# Fitting a nanobody to ribosomal protein uS11

One face of uS11, a small ribosomal subunit protein from Pelodictyon phaeoclathratiforme, poses a mixed chemical problem. Its strands display aromatic rings and a methionine among lysines, with polar loops and a helix glutamate nearby. A binder covering this surface displaces water from greasy and charged groups alike, and each needs a different kind of partner.

The target sequence: MATISKKKKKVKVTPEGAVHIKASFNNIMVTITDLQGNTVSWSSAGKNGFKGSKKNTPYASQITSEAAAKEAYDLGMRHVNVFIKGPGAGRDAAIRALQGAGLDVRTIKDITPLPHNGCRPPKRRRV

The starting nanobody, 120 residues long: QVQLVESGGGLVQAGGSLRLSCAASGFTFSQSIMAWYRQAPGKQRELVAAILGSGRTNYADFVKGRFTISRGNAKNTVYLQMNSLSVEDTAVYYCATDVDPFSDGDWDYWGQGTQVTVSS

The predicted pose of the binder on its target:
Amino acid sequence: MATISKKKKKVKVTPEGAVHIKASFNNIMVTITDLQGNTVSWSSAGKNGFKGSKKNTPYASQITSEAAAKEAYDLGMRHVNVFIKGPGAGRDAAIRALQGAGLDVRTIKDITPLPHNGCRPPKRRRV
Amino acid sequence: QVQLVESGGGLVQAGGSLRLSCAASGFTFSQSIMAWYRQAPGKQRELVAAILGSGRTNYADFVKGRFTISRGNAKNTVYLQMNSLSVEDTAVYYCATDVDPFSDGDWDYWGQGTQVTVSS
């Protein structure tokens, strides 16, 4: 077995977790949790110094996702399921940044809801 | 139903201290990320501090060690201890959380805010 000096990482964080990527037209927020739902790292475009329209860009998405992912990786996380919501302009960049930080992305689920939540369902006239 | 209620704001002289509290209900408080934001008149809201479910903390650069965020999980309350206050810290302070993975790309819930006014 290889020499391992990661005692603190083995005690606190299991290697599996979840990444929540939330994009809007004026921000991106990345939150990483363990399997129990405890938040272990986070970042946002604003937290990384992006302002105004620059917050919702592929570059802001990359930097935000990388910052959160590097912190989680350093704590011992290795495998993640990704849940992503919102406009797709930066979502590929955010996912690639997770992989670039060393996380194994096992699943990706787009959870973007319908834009008009107040609309009544039209399907009552059909099956 | 998620509720966040801030308290502890008020008028304080420059150099003084205040402790803000945010009482939370309606979600799994101990696992959630909690944050304090502030908004001065005519300015955009800005992050002050955040605390994760793990207990890890983040601070904005302007805090410069003057403020401390903490959480009391038994009381479902997040705190902001503010020391060495200056006039530039005058703002409405808001508590926020992100508990719903299906929400928009911002914090899910915000409190109503508590006013902090620092006199010279």

Each mutant is built on the current lead and compared with it. All structures and binding effects here come from computation, not from measurement.

## L52A, S54V and D98I

Predicted affinity after L52A, S54V and D98I stands above that of the starting design. In CDR2, V54 keeps the serine's backbone hydrogen bond with target T39 and adds packing against target V11, V13, T39 and V40. Residue 52, which as leucine spans target T39 to W42, now touches only V40. In CDR3, I98 gives up a salt bridge to target K22 but stays against M29.

The valine's nonpolar contacts may outweigh the losses, though the three effects cannot be separated. This mutant becomes the current lead.

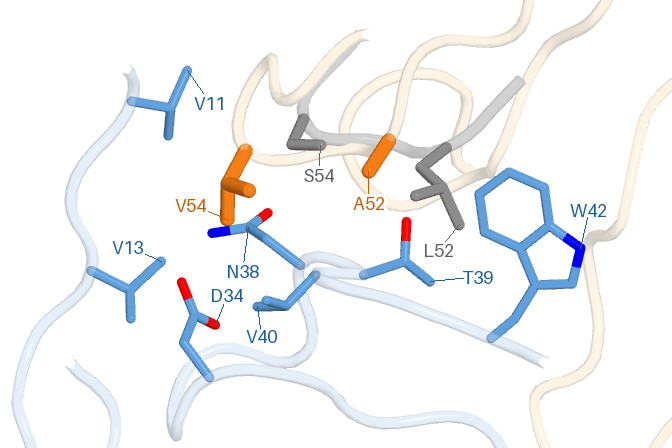
S54V and L52A near target V11, V13, T39 and V40, with old side chains gray, new ones orange and target residues blue. Here and below, any dashes link polar atoms that lie close in one sampled model; some don't hold up in repeat predictions, and the text doesn't count them.

## N58R, P101G and F102R

If you make N58R, P101G and F102R, predicted binding drops sharply. The pose shifts, and although R58 forms a salt bridge with target E71, G101 loses the proline's hold on target H20 and T31. R102 leaves the phenylalanine's site around target H20, F83 and I111 and lies beside target R124. Lost packing and repulsion between like charges are plausible causes. The lead stays as it is.

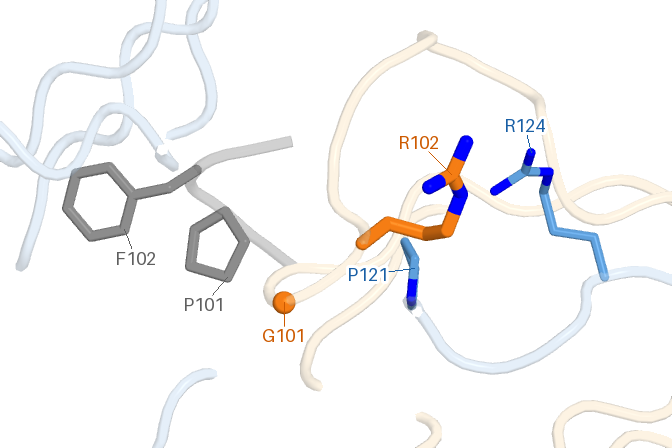
F102R and P101G with target P121 and R124, the old binder laid onto the new pose.

## F102T

Modelled binding strength for the F102T mutant seems lower than for the current lead. The phenylalanine rests against target H20, I21, F83, K85 and I111, whereas threonine packs only against I111 and makes a backbone hydrogen bond to K85. New polar contacts with target K22 apparently cannot make up for the missing ring, and F102 is kept.

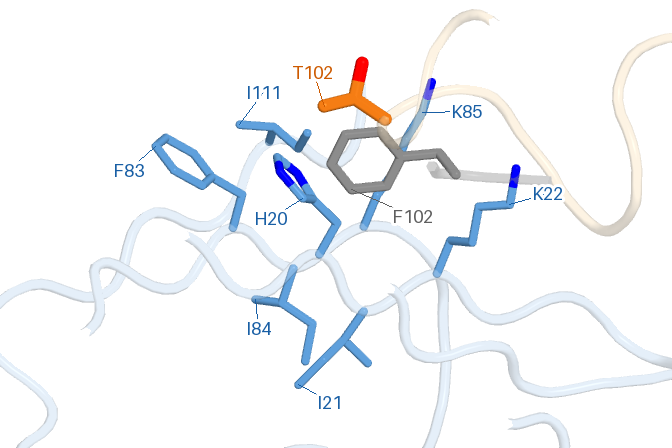
F102T among target H20, I21, F83, K85 and I111.

## Q31S and F102L

Were the binder to take on Q31S and F102L, the expected result would be a loss of binding. In CDR1, serine preserves the backbone bonds to target T39 but loses the glutamine's hydrogen bond to the target Q36 backbone and its contact with G37. L102 reaches only target H20. Both replacements may be too small for their sites, and neither is carried forward.

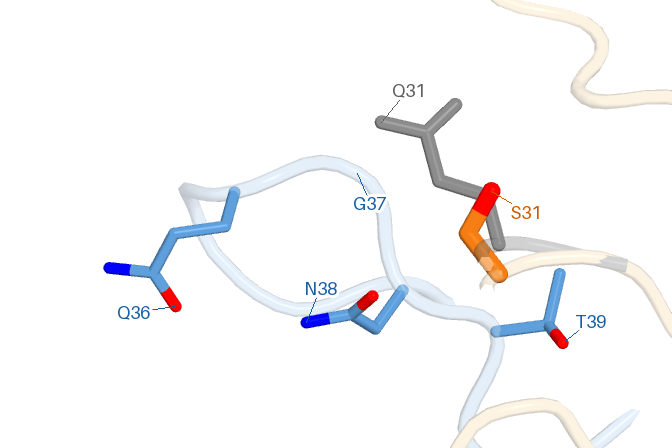
Q31S beside target Q36, G37, N38 and T39.

## S32T and I33E

Under S32T and I33E, computed affinity for the target goes up. Residue 32 loses its backbone hydrogen bond to target T39, while E33 gains one. The glutamate still lies against target W42 but lacks the isoleucine's packing on T39. These exchanges do not clearly explain the gain. Both mutations enter the current lead.

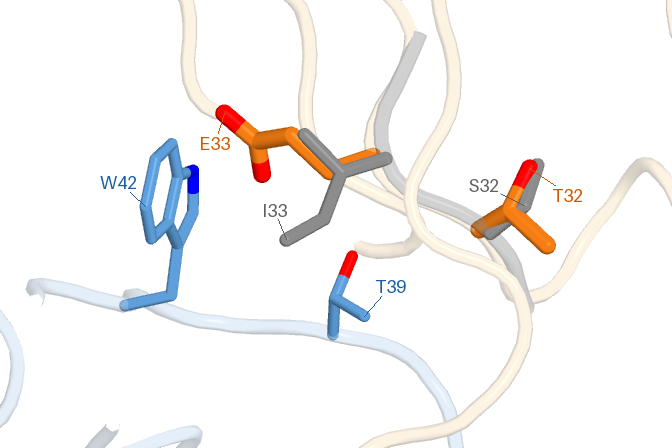
I33E and S32T next to target T39 and W42.

## Q31N and R56S

Predicted affinity after Q31N and R56S stands far below that of the current lead. Asparagine, a methylene shorter than glutamine, bonds to the target backbone at G37 instead of Q36. In CDR2, S56 touches target V11 and L75 but forfeits the arginine's salt bridge with E71 and its hydrogen bond to the V40 backbone. Reduced reach at either position could be responsible, and the lead is unchanged.

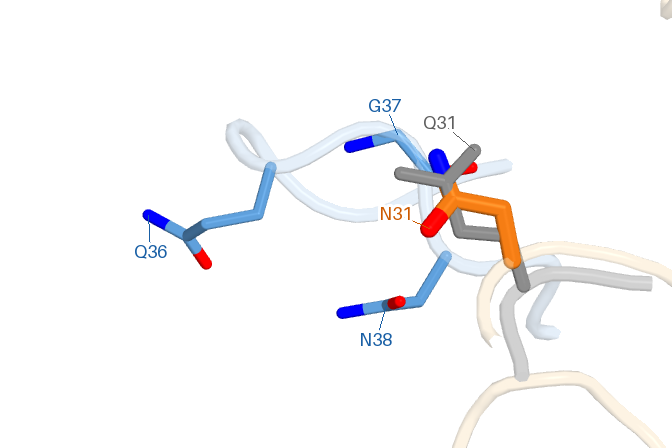
Q31N alongside target Q36, G37 and N38.

## A52L, V54T and F102L

If you introduce A52L, V54T and F102L, modelled binding falls steeply. The mutant cannot be placed reliably on the target, so only the old contacts offer clues. Threonine would bring a hydroxyl to where V54 meets target V11, V13 and V40. The leucines would restore bulk at binder position 52 and remove the ring at 102. Any of these might contribute, and none is kept.

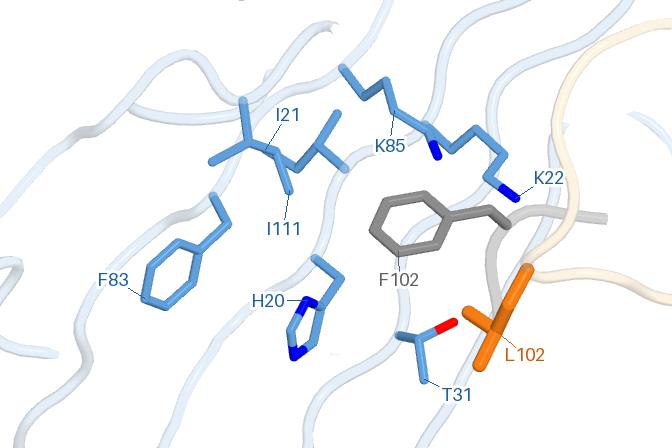
F102L with target H20, K22, F83, K85 and I111.

## G105S and D106E

Computed binding for the mutant carrying G105S and D106E seems weaker than for the current lead. CDR3 residue 105 only grazes the target in either form. E106 keeps the hydrogen bonds to target N27 and S44, but its packing moves from W42 to M29 and S44. Binder P101 also loses its backbone bond to target T31, so the pair may unsettle the loop. The lead remains the same.

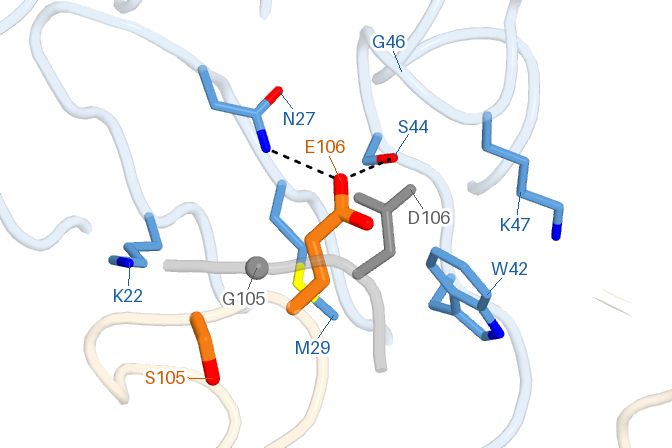
D106E and G105S near target K22, N27, M29, W42 and S44.

## Q31N and T32S

Were the binder to adopt Q31N and T32S, the predicted result would be a large loss of binding. No trustworthy pose emerges. In the lead, Q31 lies along the target loop from Q36 to T39, while T32 hardly meets it. Both mutants containing Q31N fare very poorly, which casts suspicion on the shorter amide without isolating it. The pair is set aside.

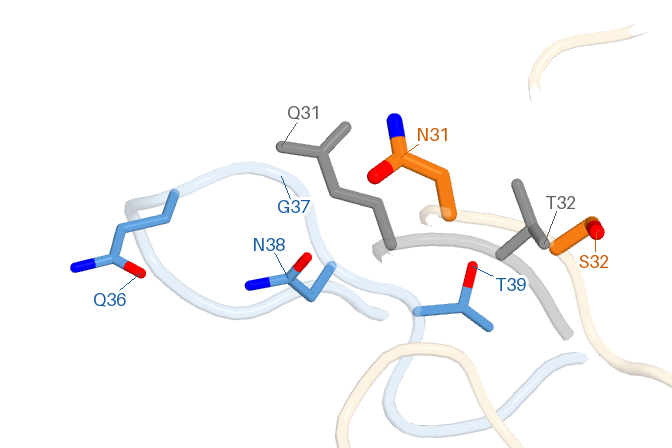
Q31N and T32S by target Q36, G37, N38 and T39.

## A52Q and V54K

Under A52Q and V54K, expected affinity goes down markedly. The binding geometry is too uncertain to assign new contacts. Both original side chains touch target V40, and V54 also meets target V11 and V13, so longer polar or charged groups probably suit this greasy patch badly. The lead keeps A52 and V54.

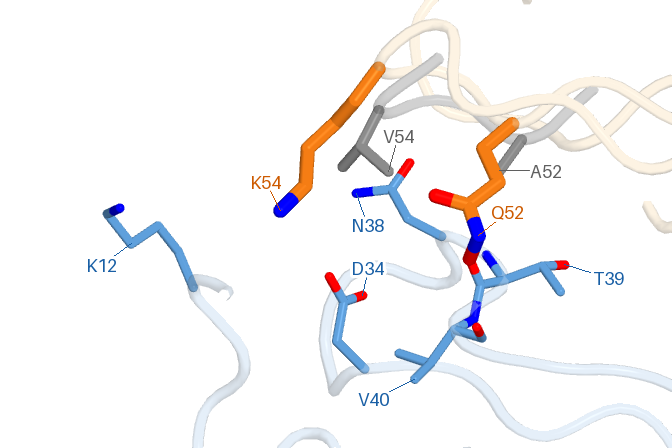
V54K and A52Q with target K12, D34, T39 and V40, the old binder laid onto the new pose.

## R56K, P101Q and D106N

Modelled affinity after R56K, P101Q and D106N stands far below that of the current lead. There is no dependable structure to explain why. In the lead, R56 bonds to target E71 and the V40 backbone, P101 rests on target H20 and T31, and D106 bonds to target N27 and S44. Losing the guanidinium group, the proline's rigidity or the negative charge could each matter. None of these mutations is retained.

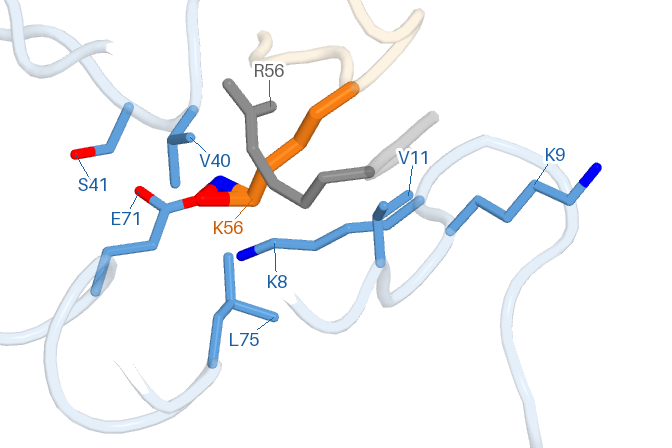
R56K near target V11, V40, E71 and L75.

## E33L and G105S

If you make E33L and G105S, predicted binding goes up. L33 keeps the backbone bond to target T39 and packs against both T39 and W42, while S105 gains a backbone hydrogen bond to target K22. The pose shifts, bringing binder L47 and A50 against target W42 as well.

Better nonpolar cover for the tryptophan may help. Yet the earlier gain with S32T and I33E shows that greasiness at position 33 is no simple rule, and S105 may share the credit. Both mutations join the current lead.

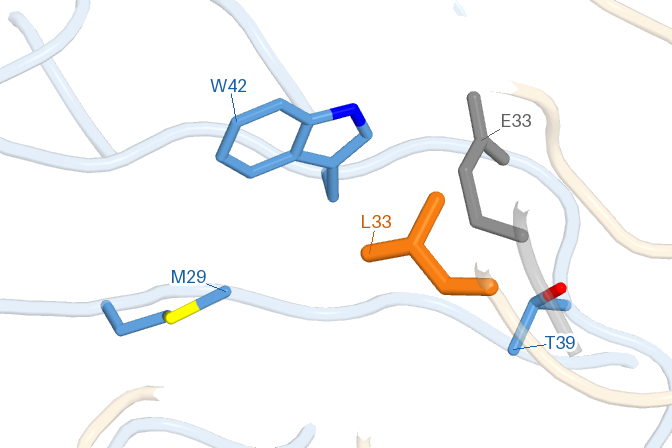
E33L with target M29, T39 and W42.

## D106E

Computed binding strength for the D106E mutant seems lower than for the current lead. The aspartate packs against and hydrogen bonds to target N27, and its backbone bonds to target K22. Glutamate trades these for contacts with target M29 and S44. Since the charge is the same, the extra length is the likely fault, and D106 stays.

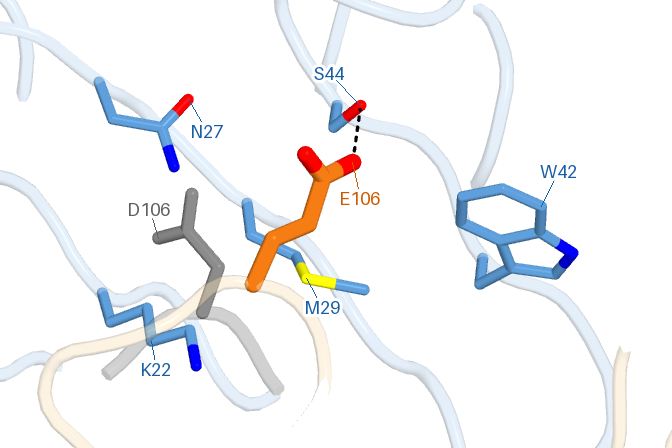
D106E among target K22, N27, M29 and S44.

## T32A

Were the binder to take on T32A, the predicted result would be a slight improvement in binding. Threonine and alanine both merely brush target T39. Elsewhere, binder N58 regains a hydrogen bond to target E71, but the local contacts offer no explanation. The mutation is carried forward.

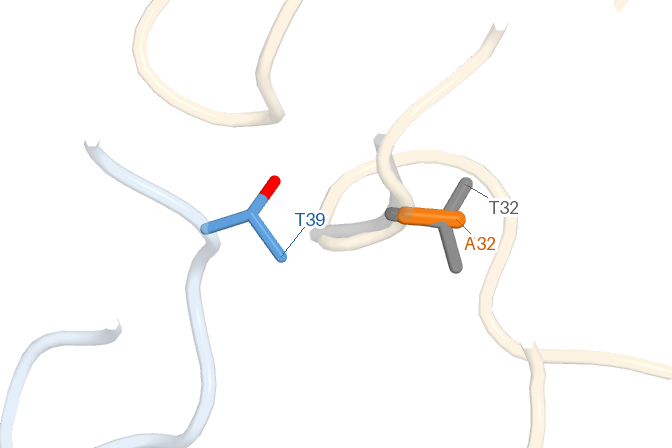
T32A beside target T39.

## What this target wants from a binder

The best design of the series carries S32A, I33L, L52A, S54V, D98I and G105S relative to the start. It is predicted to bind far better than the starting nanobody, and its interface is modelled with confidence.

Its sequence: QVQLVESGGGLVQAGGSLRLSCAASGFTFSQALMAWYRQAPGKQRELVAAIAGVGRTNYADFVKGRFTISRGNAKNTVYLQMNSLSVEDTAVYYCATIVDPFSDSDWDYWGQGTQVTVSS

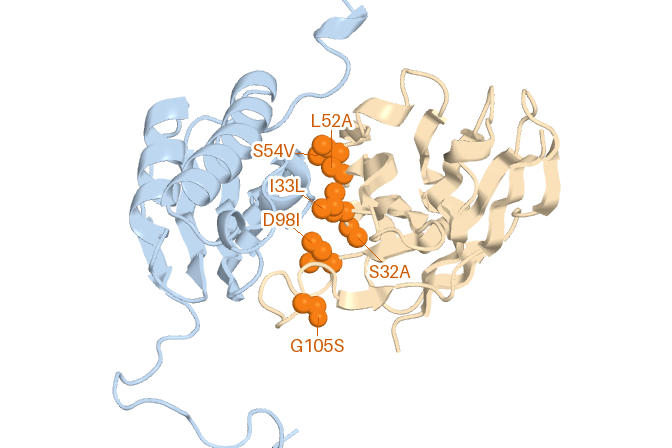
The whole final complex, with the target pale blue, the binder pale orange and side chains that differ from the start as orange spheres.

The predictions favor a binder whose CDR1 and CDR2 backbones hydrogen bond with target T39. Around that anchor, they favor glutamine at binder position 31 to reach the target Q36 backbone, and compact nonpolar residues, alanine at 52 and valine at 54, against target V40. Alanine has a small edge at binder position 32. Target W42 is covered by binder L33, L47, A50 and W107, although position 33 also accommodates glutamate.

In CDR3, single mutations support phenylalanine at 102, against target H20, F83, K85 and I111, and the short aspartate at 106, beside target N27. Binder I98 covers target M29, while the loop's backbone, including P101 and S105, bonds to target K22. Binder N58 engages target W42 and E71. R56 also seems worth keeping, though it is not among the final model's contacts.

The predictions disfavor shortening binder residue 31, placing bulky or polar groups at 52 and 54, replacing the rings at 101 and 102, and lengthening 106. Most of these preferences rest on combined mutations, so those at 102 and 106 are the best supported.